Redesigning a minibinder against spermidine N(1)-acetyltransferase

The target was spermidine N(1)-acetyltransferase from the Terrabacteria group, possibly a single domain of it: MTAESDATHWAIEFAGRFIGTARLHSIIPADRRARYAIGILDRDAIGLGLGTEVTLAILRHGFQTLNLHRIDLRVLAYNDRAIRCYLRCGFVEEGRERDAALVGGHWYDDVMMSILEHEWSPRTPR

The starting design was an 80-residue minibinder: RRLRIVGQITIKVKRKKVGDNLYEYEIDVYTEEGPKHFTLTASSDITLEEFEELSKEYMKDYGEKYRKLFLIFLRHFFER

A model of the two together, with the target as the first chain:
């Protein structure tokens, strides 16, 4: 029995300090797909639009360097800021997984989002 | 602008059963500081902490940023 894992991780720095990480993980080259995740840990950095900038850079890497066709993600349904960020980056909502996350003793839905290579633009938003 | 995306590390892990309650982990690491390939053989009930300790020697030649990202990868790998 064989299990495989393929992931690329990045550190995110702002003004010389570490503020979080991003990754493309669950990379399946045969299907040309991967899953995206980002975590901004620095409270002062949340709300600066940095998530959008990082996400667009990682999408460029995934489509142009890794030759991916599809990048998807999951996000807690109540996380409106992240969902708006992903919509701005071109992600499309695909569905919802009911009670997919247990947070603080409560069950919450995950929203599933994805972006396909032909929907992605190499030009960054202004 | 002071935003930087740095410390790119790509990690590929293959895990194979090689005996009763025994796995072989084949690990490839790619950074701008160079590639590394290594294997670890461990029991099926190895903890994250034990695996981190076993892998330290192989990762010690990388900069702190890459070692940190490698540990974050391991956390996600074992939490599934």
């Amino acid at each position: 029995m064989t299990a495989e894992s393929d992931a690329t991780h990045w550190a995110i720095e702002f003004a010389g300090r570490f503020i979080g990480t991003a990754r493309l993980h669950s990379i399946i080259p045969a299907d040309r797909r991967a899953r995206y995740a980002i975590g901004i840990l620095d409270r002062d950095a949340i709300g600066l639009g940095l998530g959008t900038e990082v996400t667009l850079a990682i999408l460029r890497h995934g489509f142009q360097t890794l030759n991916l066709h599809r990048i998807d993600l999951r996000v807690l349904a109540y996380n409106d800021r992240a969902i708006r960020c992903y919509l701005r980056c071109g992600f499309v909502e695909e569905g919802r997984e009911r009670d997919a996350a247990l947070v603080g003793g409560h069950w919450y839905d995950d929203v599933m989002m994805s972006i396909l290579e032909h929907e992605w633009s190499p030009r960054t938003p202004r | 602008r002071r935003l930087r995306i740095v410390g790119q590390i790509t990690i590929k892990v293959k895990r194979k059963k090689v005996g009763d309650n025994l796995y072989e982990y084949e690990i490839d690491v790619y950074t701008e500081e160079g590639p590394k390939h290594f294997t670890l053989t461990a029991s099926s009930d190895i903890t994250l902490e034990e695996f981190e300790e076993l892998s330290k020697e192989y990762m010690k030649d990388y900069g702190e940023k890459y070692r940190k990202l490698f540990l974050i990868f391991l956390r996600h790998f074992f939490e599934r």

The site lay along the target's N-terminal strand, with which the binder's first two strands paired through backbone hydrogen bonds. The first also reached a target helix bearing Leu50, Glu53 and Val54, while the binder's second helix lay across the target's sheet. None of these binders was made or assayed, and all structures and outcomes were computed.

Round 1 tried His76Leu in the binder's second helix, where histidine hydrogen-bonded to target Arg23 and rested against it. Predicted affinity fell sharply. Leucine still touched the arginine but could not form the bond, which was probably the cost. The starting sequence remained the working design, to be displaced only by an improvement.

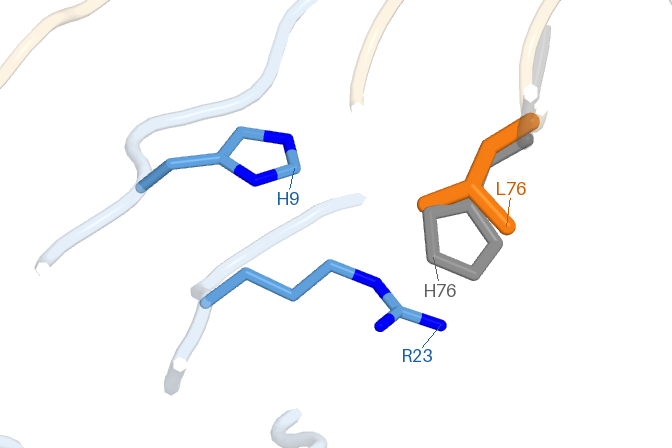
His76Leu is shown with the old side chain gray, the new one orange, and target His9 and Arg23 blue. Throughout, dashed lines are the polar contacts of just the one model drawn; the text follows the consensus of the predictions, so the two can differ.

Round 2 made Thr10Asn in the second strand, replacing a hydrogen-bond partner of target Thr8. The variant was a much poorer predicted binder. It could not be placed reliably on the target, so no contacts explained the result.

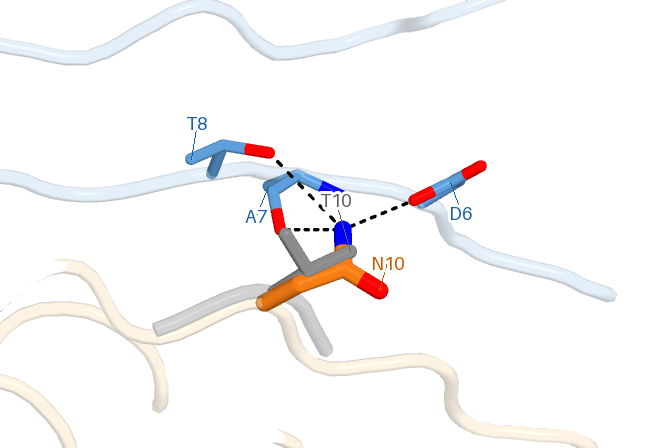
Thr10Asn appears beside target Asp6, Ala7 and Thr8.

Round 3 introduced Gly7Leu in the loop between the first two strands, where glycine grazed target His9 and Trp10. Predicted binding was weaker. Leucine reached target Ala11, but binder Lys68 and Leu69 lost touch with target Phe18 and His9, respectively. The added bulk may have disturbed the helix's seating.

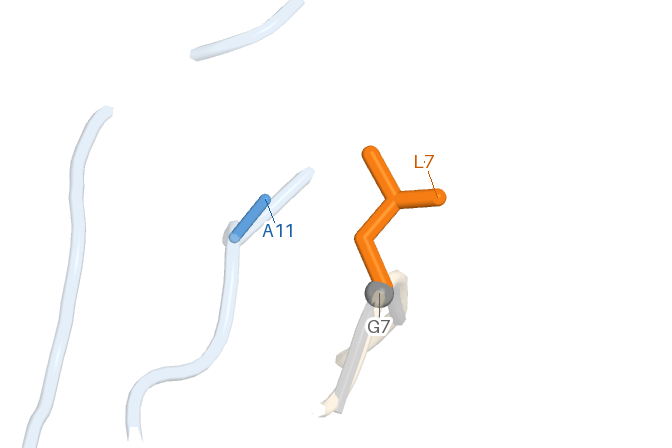
Gly7Leu is drawn with target Ala11.

Round 4 combined Leu3Lys, Lys12Asn and Arg15Val. Binder Leu3 had rested on the target helix and Lys12 on target Asp6, while Arg15 paired with target Ala3. The calculation disfavored the set. Asn12 gained a hydrogen bond to target Asp6 and Val15 kept the pairing, but Lys3 made no lasting contact. Losing the leucine's hydrophobic packing was a plausible cause, though not an isolated one.

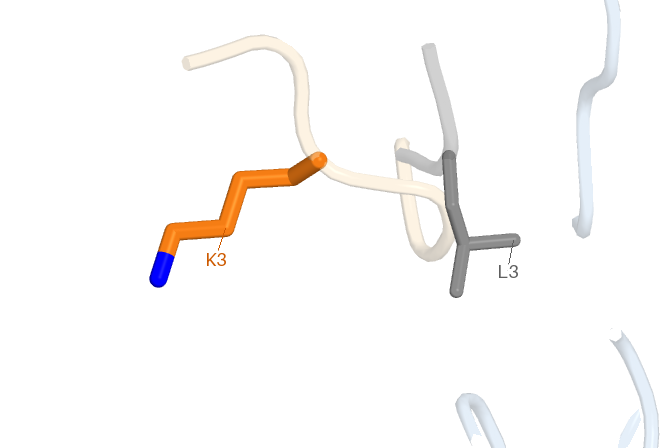
Leu3Lys is shown with the old binder laid onto the new pose and no target residue near enough to draw.

Round 5 tested Gly7Arg at the glycine that skimmed target His9 and Trp10. Predicted binding was far weaker, and no dependable complex emerged. Together with the leucine result, this suggested that the loop needed glycine's small size or backbone freedom.

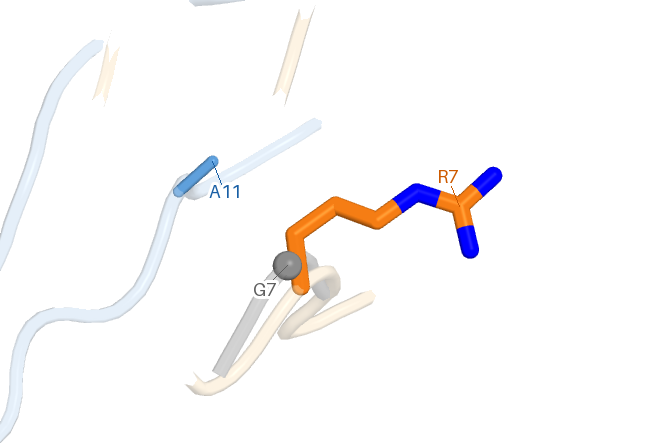
Gly7Arg appears with target Ala11.

Round 6 joined Leu3Tyr, facing the target helix, with Leu69Thr and Phe73Trp. Binder Leu69 had covered target His9, Trp10 and Ala11, and Phe73 target Ala7 and His9. Predicted affinity fell. Tyr3 kept the leucine's partners, but Thr69 lost target Ala11 and Trp73 lost target Ala7. The salt bridge from binder Lys65 to target Glu13 also vanished, suggesting a less snug second helix.

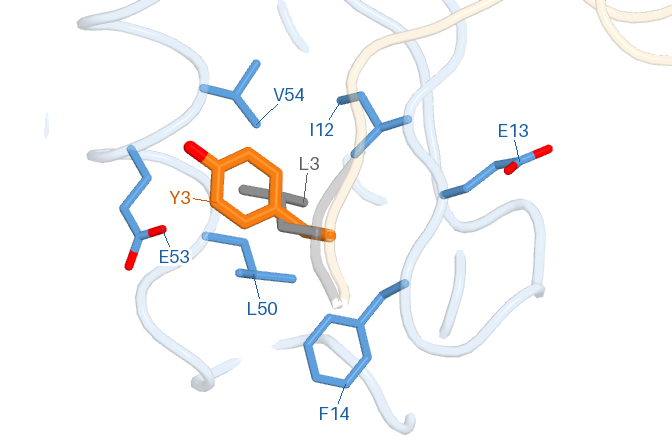
Leu3Tyr is drawn among target residues including Phe14, Leu50, Glu53 and Val54.

Round 7 brought together Thr10His, Arg15Trp and Arg75Lys. The threonine had bonded to target Thr8 and binder Arg15 to the backbone of target Ala3, while Arg75 had no stable partner. Predicted affinity rose, and this became the working design. His10 hydrogen-bonded to target Asp6, and Trp15 kept the pairing while spreading over target Ala3, Glu4 and Ser5. Either gain might have outweighed the losses elsewhere, which included binder Lys17's bond to target Met1.

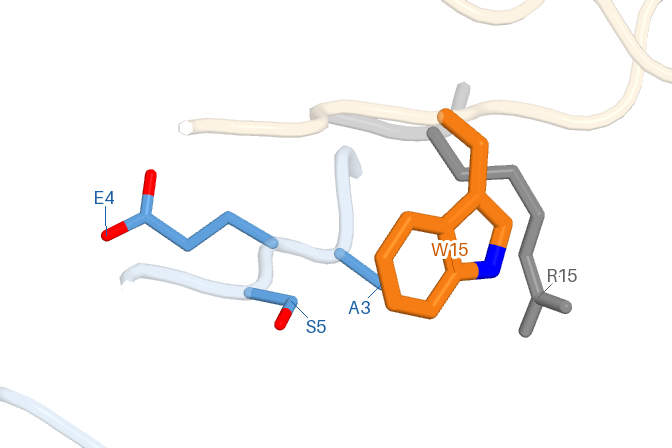
Arg15Trp appears beside target Ala3, Glu4 and Ser5.

Round 8 made Arg2Pro in the binder's opening loop, where arginine touched target Phe14 and bonded through its backbone to target Ala15. The variant was a better predicted binder and was carried forward. The contacts were unchanged and did not explain the gain.

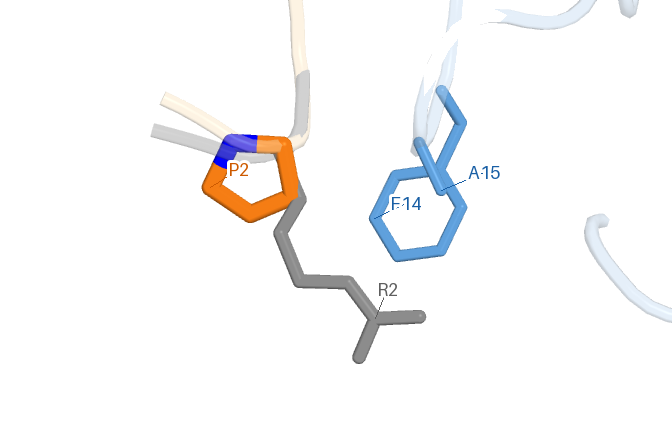
Arg2Pro is shown with target Phe14 and Ala15.

Round 9 combined Trp15Arg, Lys16Leu and Phe73His. The tryptophan had covered target Ala3 through Ser5, the lysine had brushed target Met1 and Thr2, and the phenylalanine had lain on target Ala7 and His9. Predicted binding was stronger, and all three entered the working design. Arg15 added hydrogen bonds to target Thr2, and Leu16 met target Met1. His73 preserved the ring's packing while hydrogen-bonding to target Ser5 and His9. A better-anchored strand end and a polar ring among polar neighbors may both have helped.

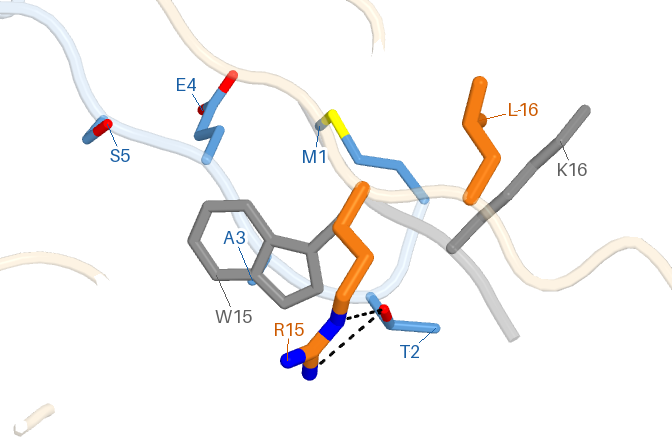
Trp15Arg and Lys16Leu are drawn along target Met1 through Ser5.

Round 10 tried Lys12Glu, Lys17Leu and Ile72Ser. Binder Lys12 had leaned on target Asp6, while Lys17 only grazed target Thr2, and Ile72 target His9 and Thr21. The calculation strongly disfavored the set. Leu17 paired with target Met1, but Ser72 held no contact and Glu12 put negative charge beside target Asp6. Repulsion probably contributed.

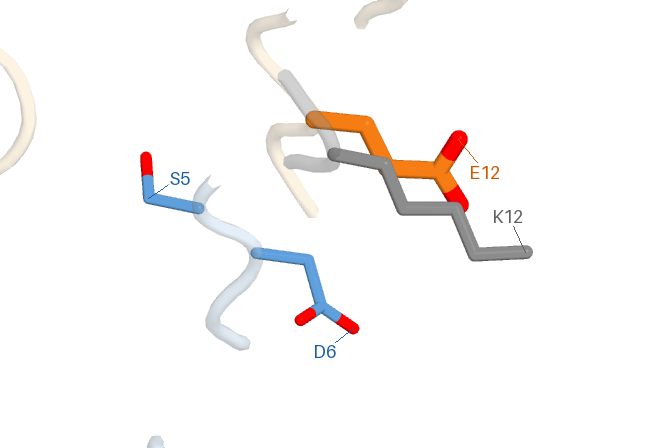
Lys12Glu appears with target Ser5 and Asp6.

Round 11 introduced Arg4Lys, Gln8Arg and Phe77Trp. The arginine had paired with target Glu13, the glutamine had touched target Thr8 and hydrogen-bonded to target Trp10, and the phenylalanine had covered target Ala3 through Ser5. Predicted affinity fell steeply. Lys4 and Trp77 kept their partners, but Arg8 lacked the glutamine's bond and binder Arg15 lost backbone bonds to target Thr2. These polar losses may have been responsible.

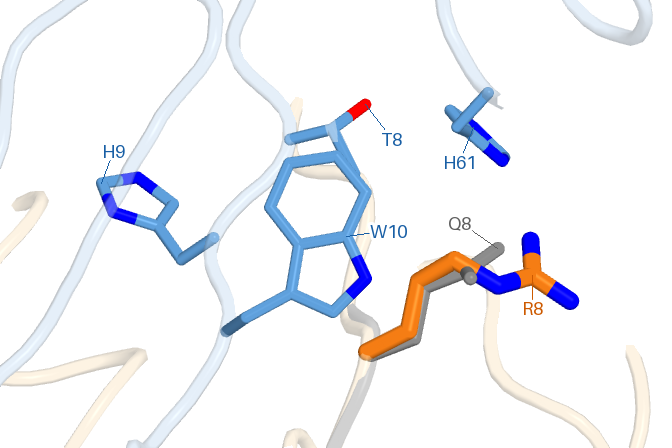
Gln8Arg is shown among target Thr8, His9, Trp10 and His61.

Round 12 made Arg15Ala, trimming a residue that engaged target Thr2 and Ala3. The result was a poorer predicted binder. Alanine retained only the backbone pairing with target Ala3, and binder Lys14 and Leu16 left target Met1. The long polar side chain apparently helped hold the target's N-terminus.

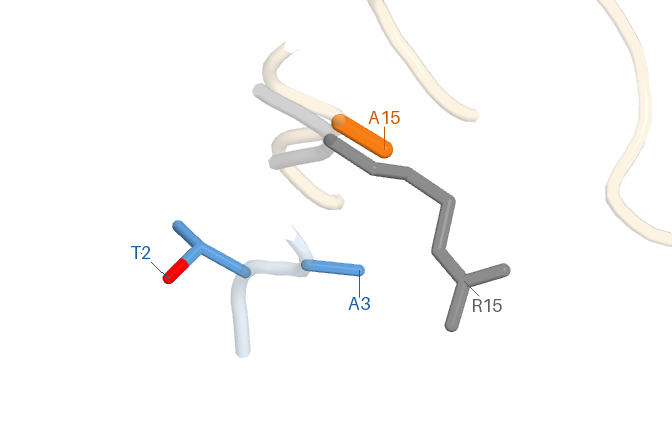
Arg15Ala is drawn with target Thr2 and Ala3.

Round 13 combined Val6Ile, Lys14Ile and Phe77Tyr. The valine had contacted target Ala11 and Glu13, the lysine target Met1, and the phenylalanine target Ala3 through Ser5. Predicted binding weakened. Ile6 kept its contacts and Ile14 moved to target Ala3, which binder Tyr77 and Arg15 no longer touched. This rearrangement at the strand's end was a possible cause.

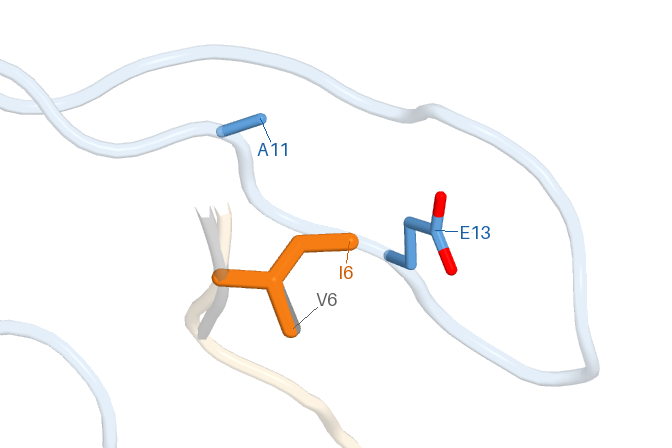
Val6Ile appears beside target Ala11 and Glu13.

Round 14 tested the reversal Pro2Arg, next to target Phe14 and Ala15. Predicted affinity was essentially unchanged, as were the contacts. Proline stayed, although its earlier advantage was not evident in this background.

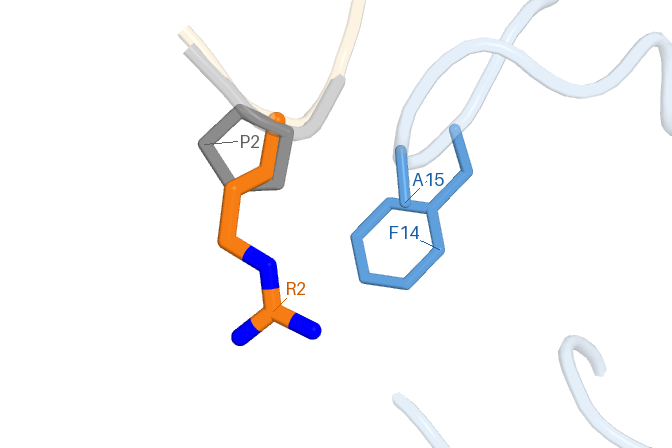
Pro2Arg is shown with target Phe14 and Ala15.

Round 15 made Gln8Leu, Ile9Met and Lys12Pro, at residues that had respectively bonded to target Trp10, paired with target His9 and touched target Asp6. Predicted binding was much weaker, with no trustworthy placement. Proline lacks an amide hydrogen and may have disrupted the strand, but its effect could not be separated from the other replacements.

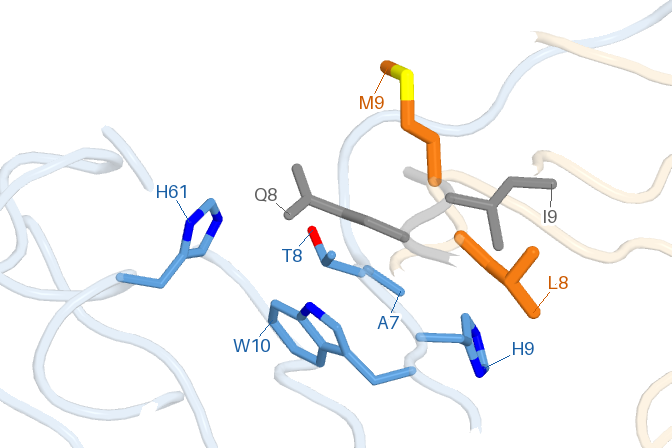
Gln8Leu and Ile9Met are drawn with target Ala7 through Trp10 and His61.

Round 16 tried His73Gln, where histidine lay on target Ala7 and hydrogen-bonded to target Ser5 and His9. Predicted affinity dropped greatly, and the binder's position became uncertain. Since glutamine can also form hydrogen bonds, the flat ring probably mattered.

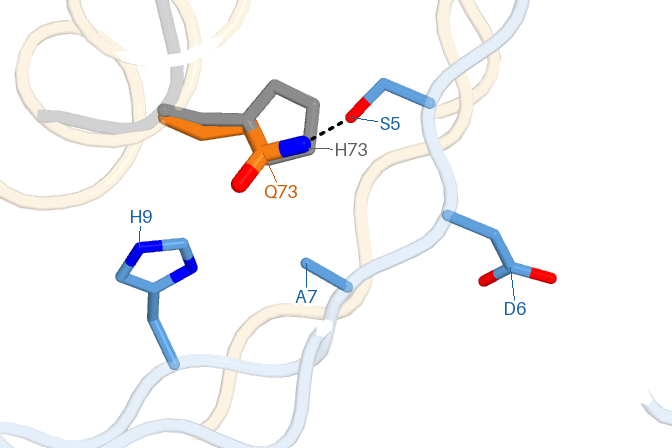
His73Gln appears with target Ser5, Asp6, Ala7 and His9.

Round 17 joined Val6Ala, Lys12Glu and Phe77Tyr. The valine had rested on target Ala11 and Glu13, the lysine on target Asp6, and the phenylalanine on target Ala3 through Ser5. The variant was disfavored by the calculation. Ala6 kept only its backbone bond, Tyr77 touched only target Ser5, and Glu12 again neared target Asp6. Reduced packing and repulsion were both plausible costs.

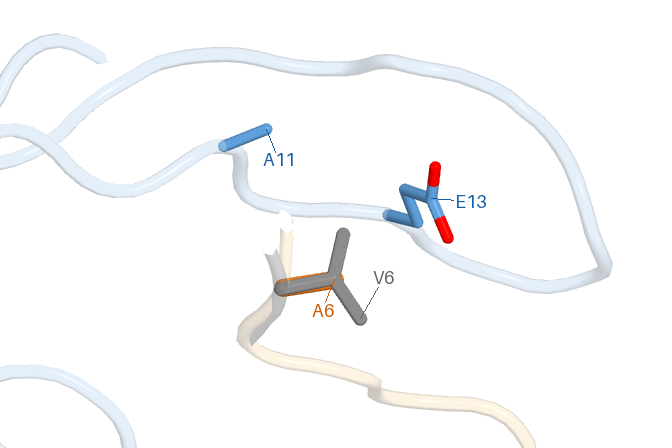
Val6Ala is shown beside target Ala11 and Glu13.

Round 18 combined Pro2Lys, Val6Pro and His73Leu. The original residues had respectively touched target Phe14, paired with target Ala11, and bonded to target Ser5 and His9. This was a far poorer predicted binder, without a reliable bound arrangement. Pro6 could not donate a backbone hydrogen bond and Leu73 had no polar ring, so either might have contributed.

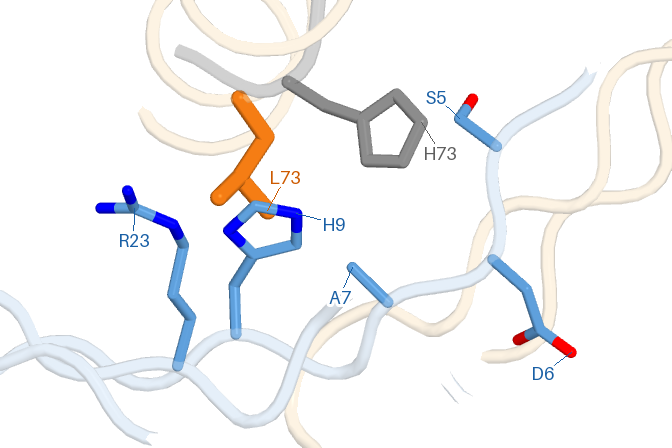
His73Leu is drawn near target Ser5, Ala7, His9 and Arg23, with the variant laid onto the earlier design's pose.

The best design came from round 9. It carried Arg2Pro, Thr10His, Lys16Leu, Phe73His and Arg75Lys, and was a far better predicted binder than the start, with a confidently modelled interface: RPLRIVGQIHIKVKRLKVGDNLYEYEIDVYTEEGPKHFTLTASSDITLEEFEELSKEYMKDYGEKYRKLFLIHLKHFFER

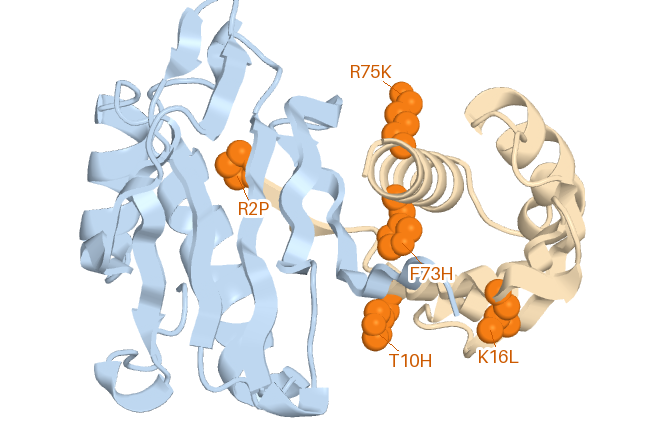
The whole final complex shows the target in pale blue and the binder in pale orange, with side chains that differ from the start as orange spheres.

Against this target, the predictions favored unbroken backbone pairing with the N-terminal strand through binder positions 4, 6, 9, 11, 13 and 15. Single replacements gave the firmest side-chain guidance: glycine at loop position 7, arginine over alanine at 15 beside target Thr2, histidine over glutamine at 73 beside target Ser5 and His9, and a hydrogen-bonding histidine at 76 against target Arg23.

Combined replacements pointed more tentatively to aliphatic side chains at binder positions 3, 6, 16 and 69, glutamine at 8, histidine at 10 and phenylalanine at 77. The predictions argued against bulk at 7 and asparagine at 10 and, less directly, against lysine at 3, proline within the pairing strands, and negative charge at 12 beside target Asp6.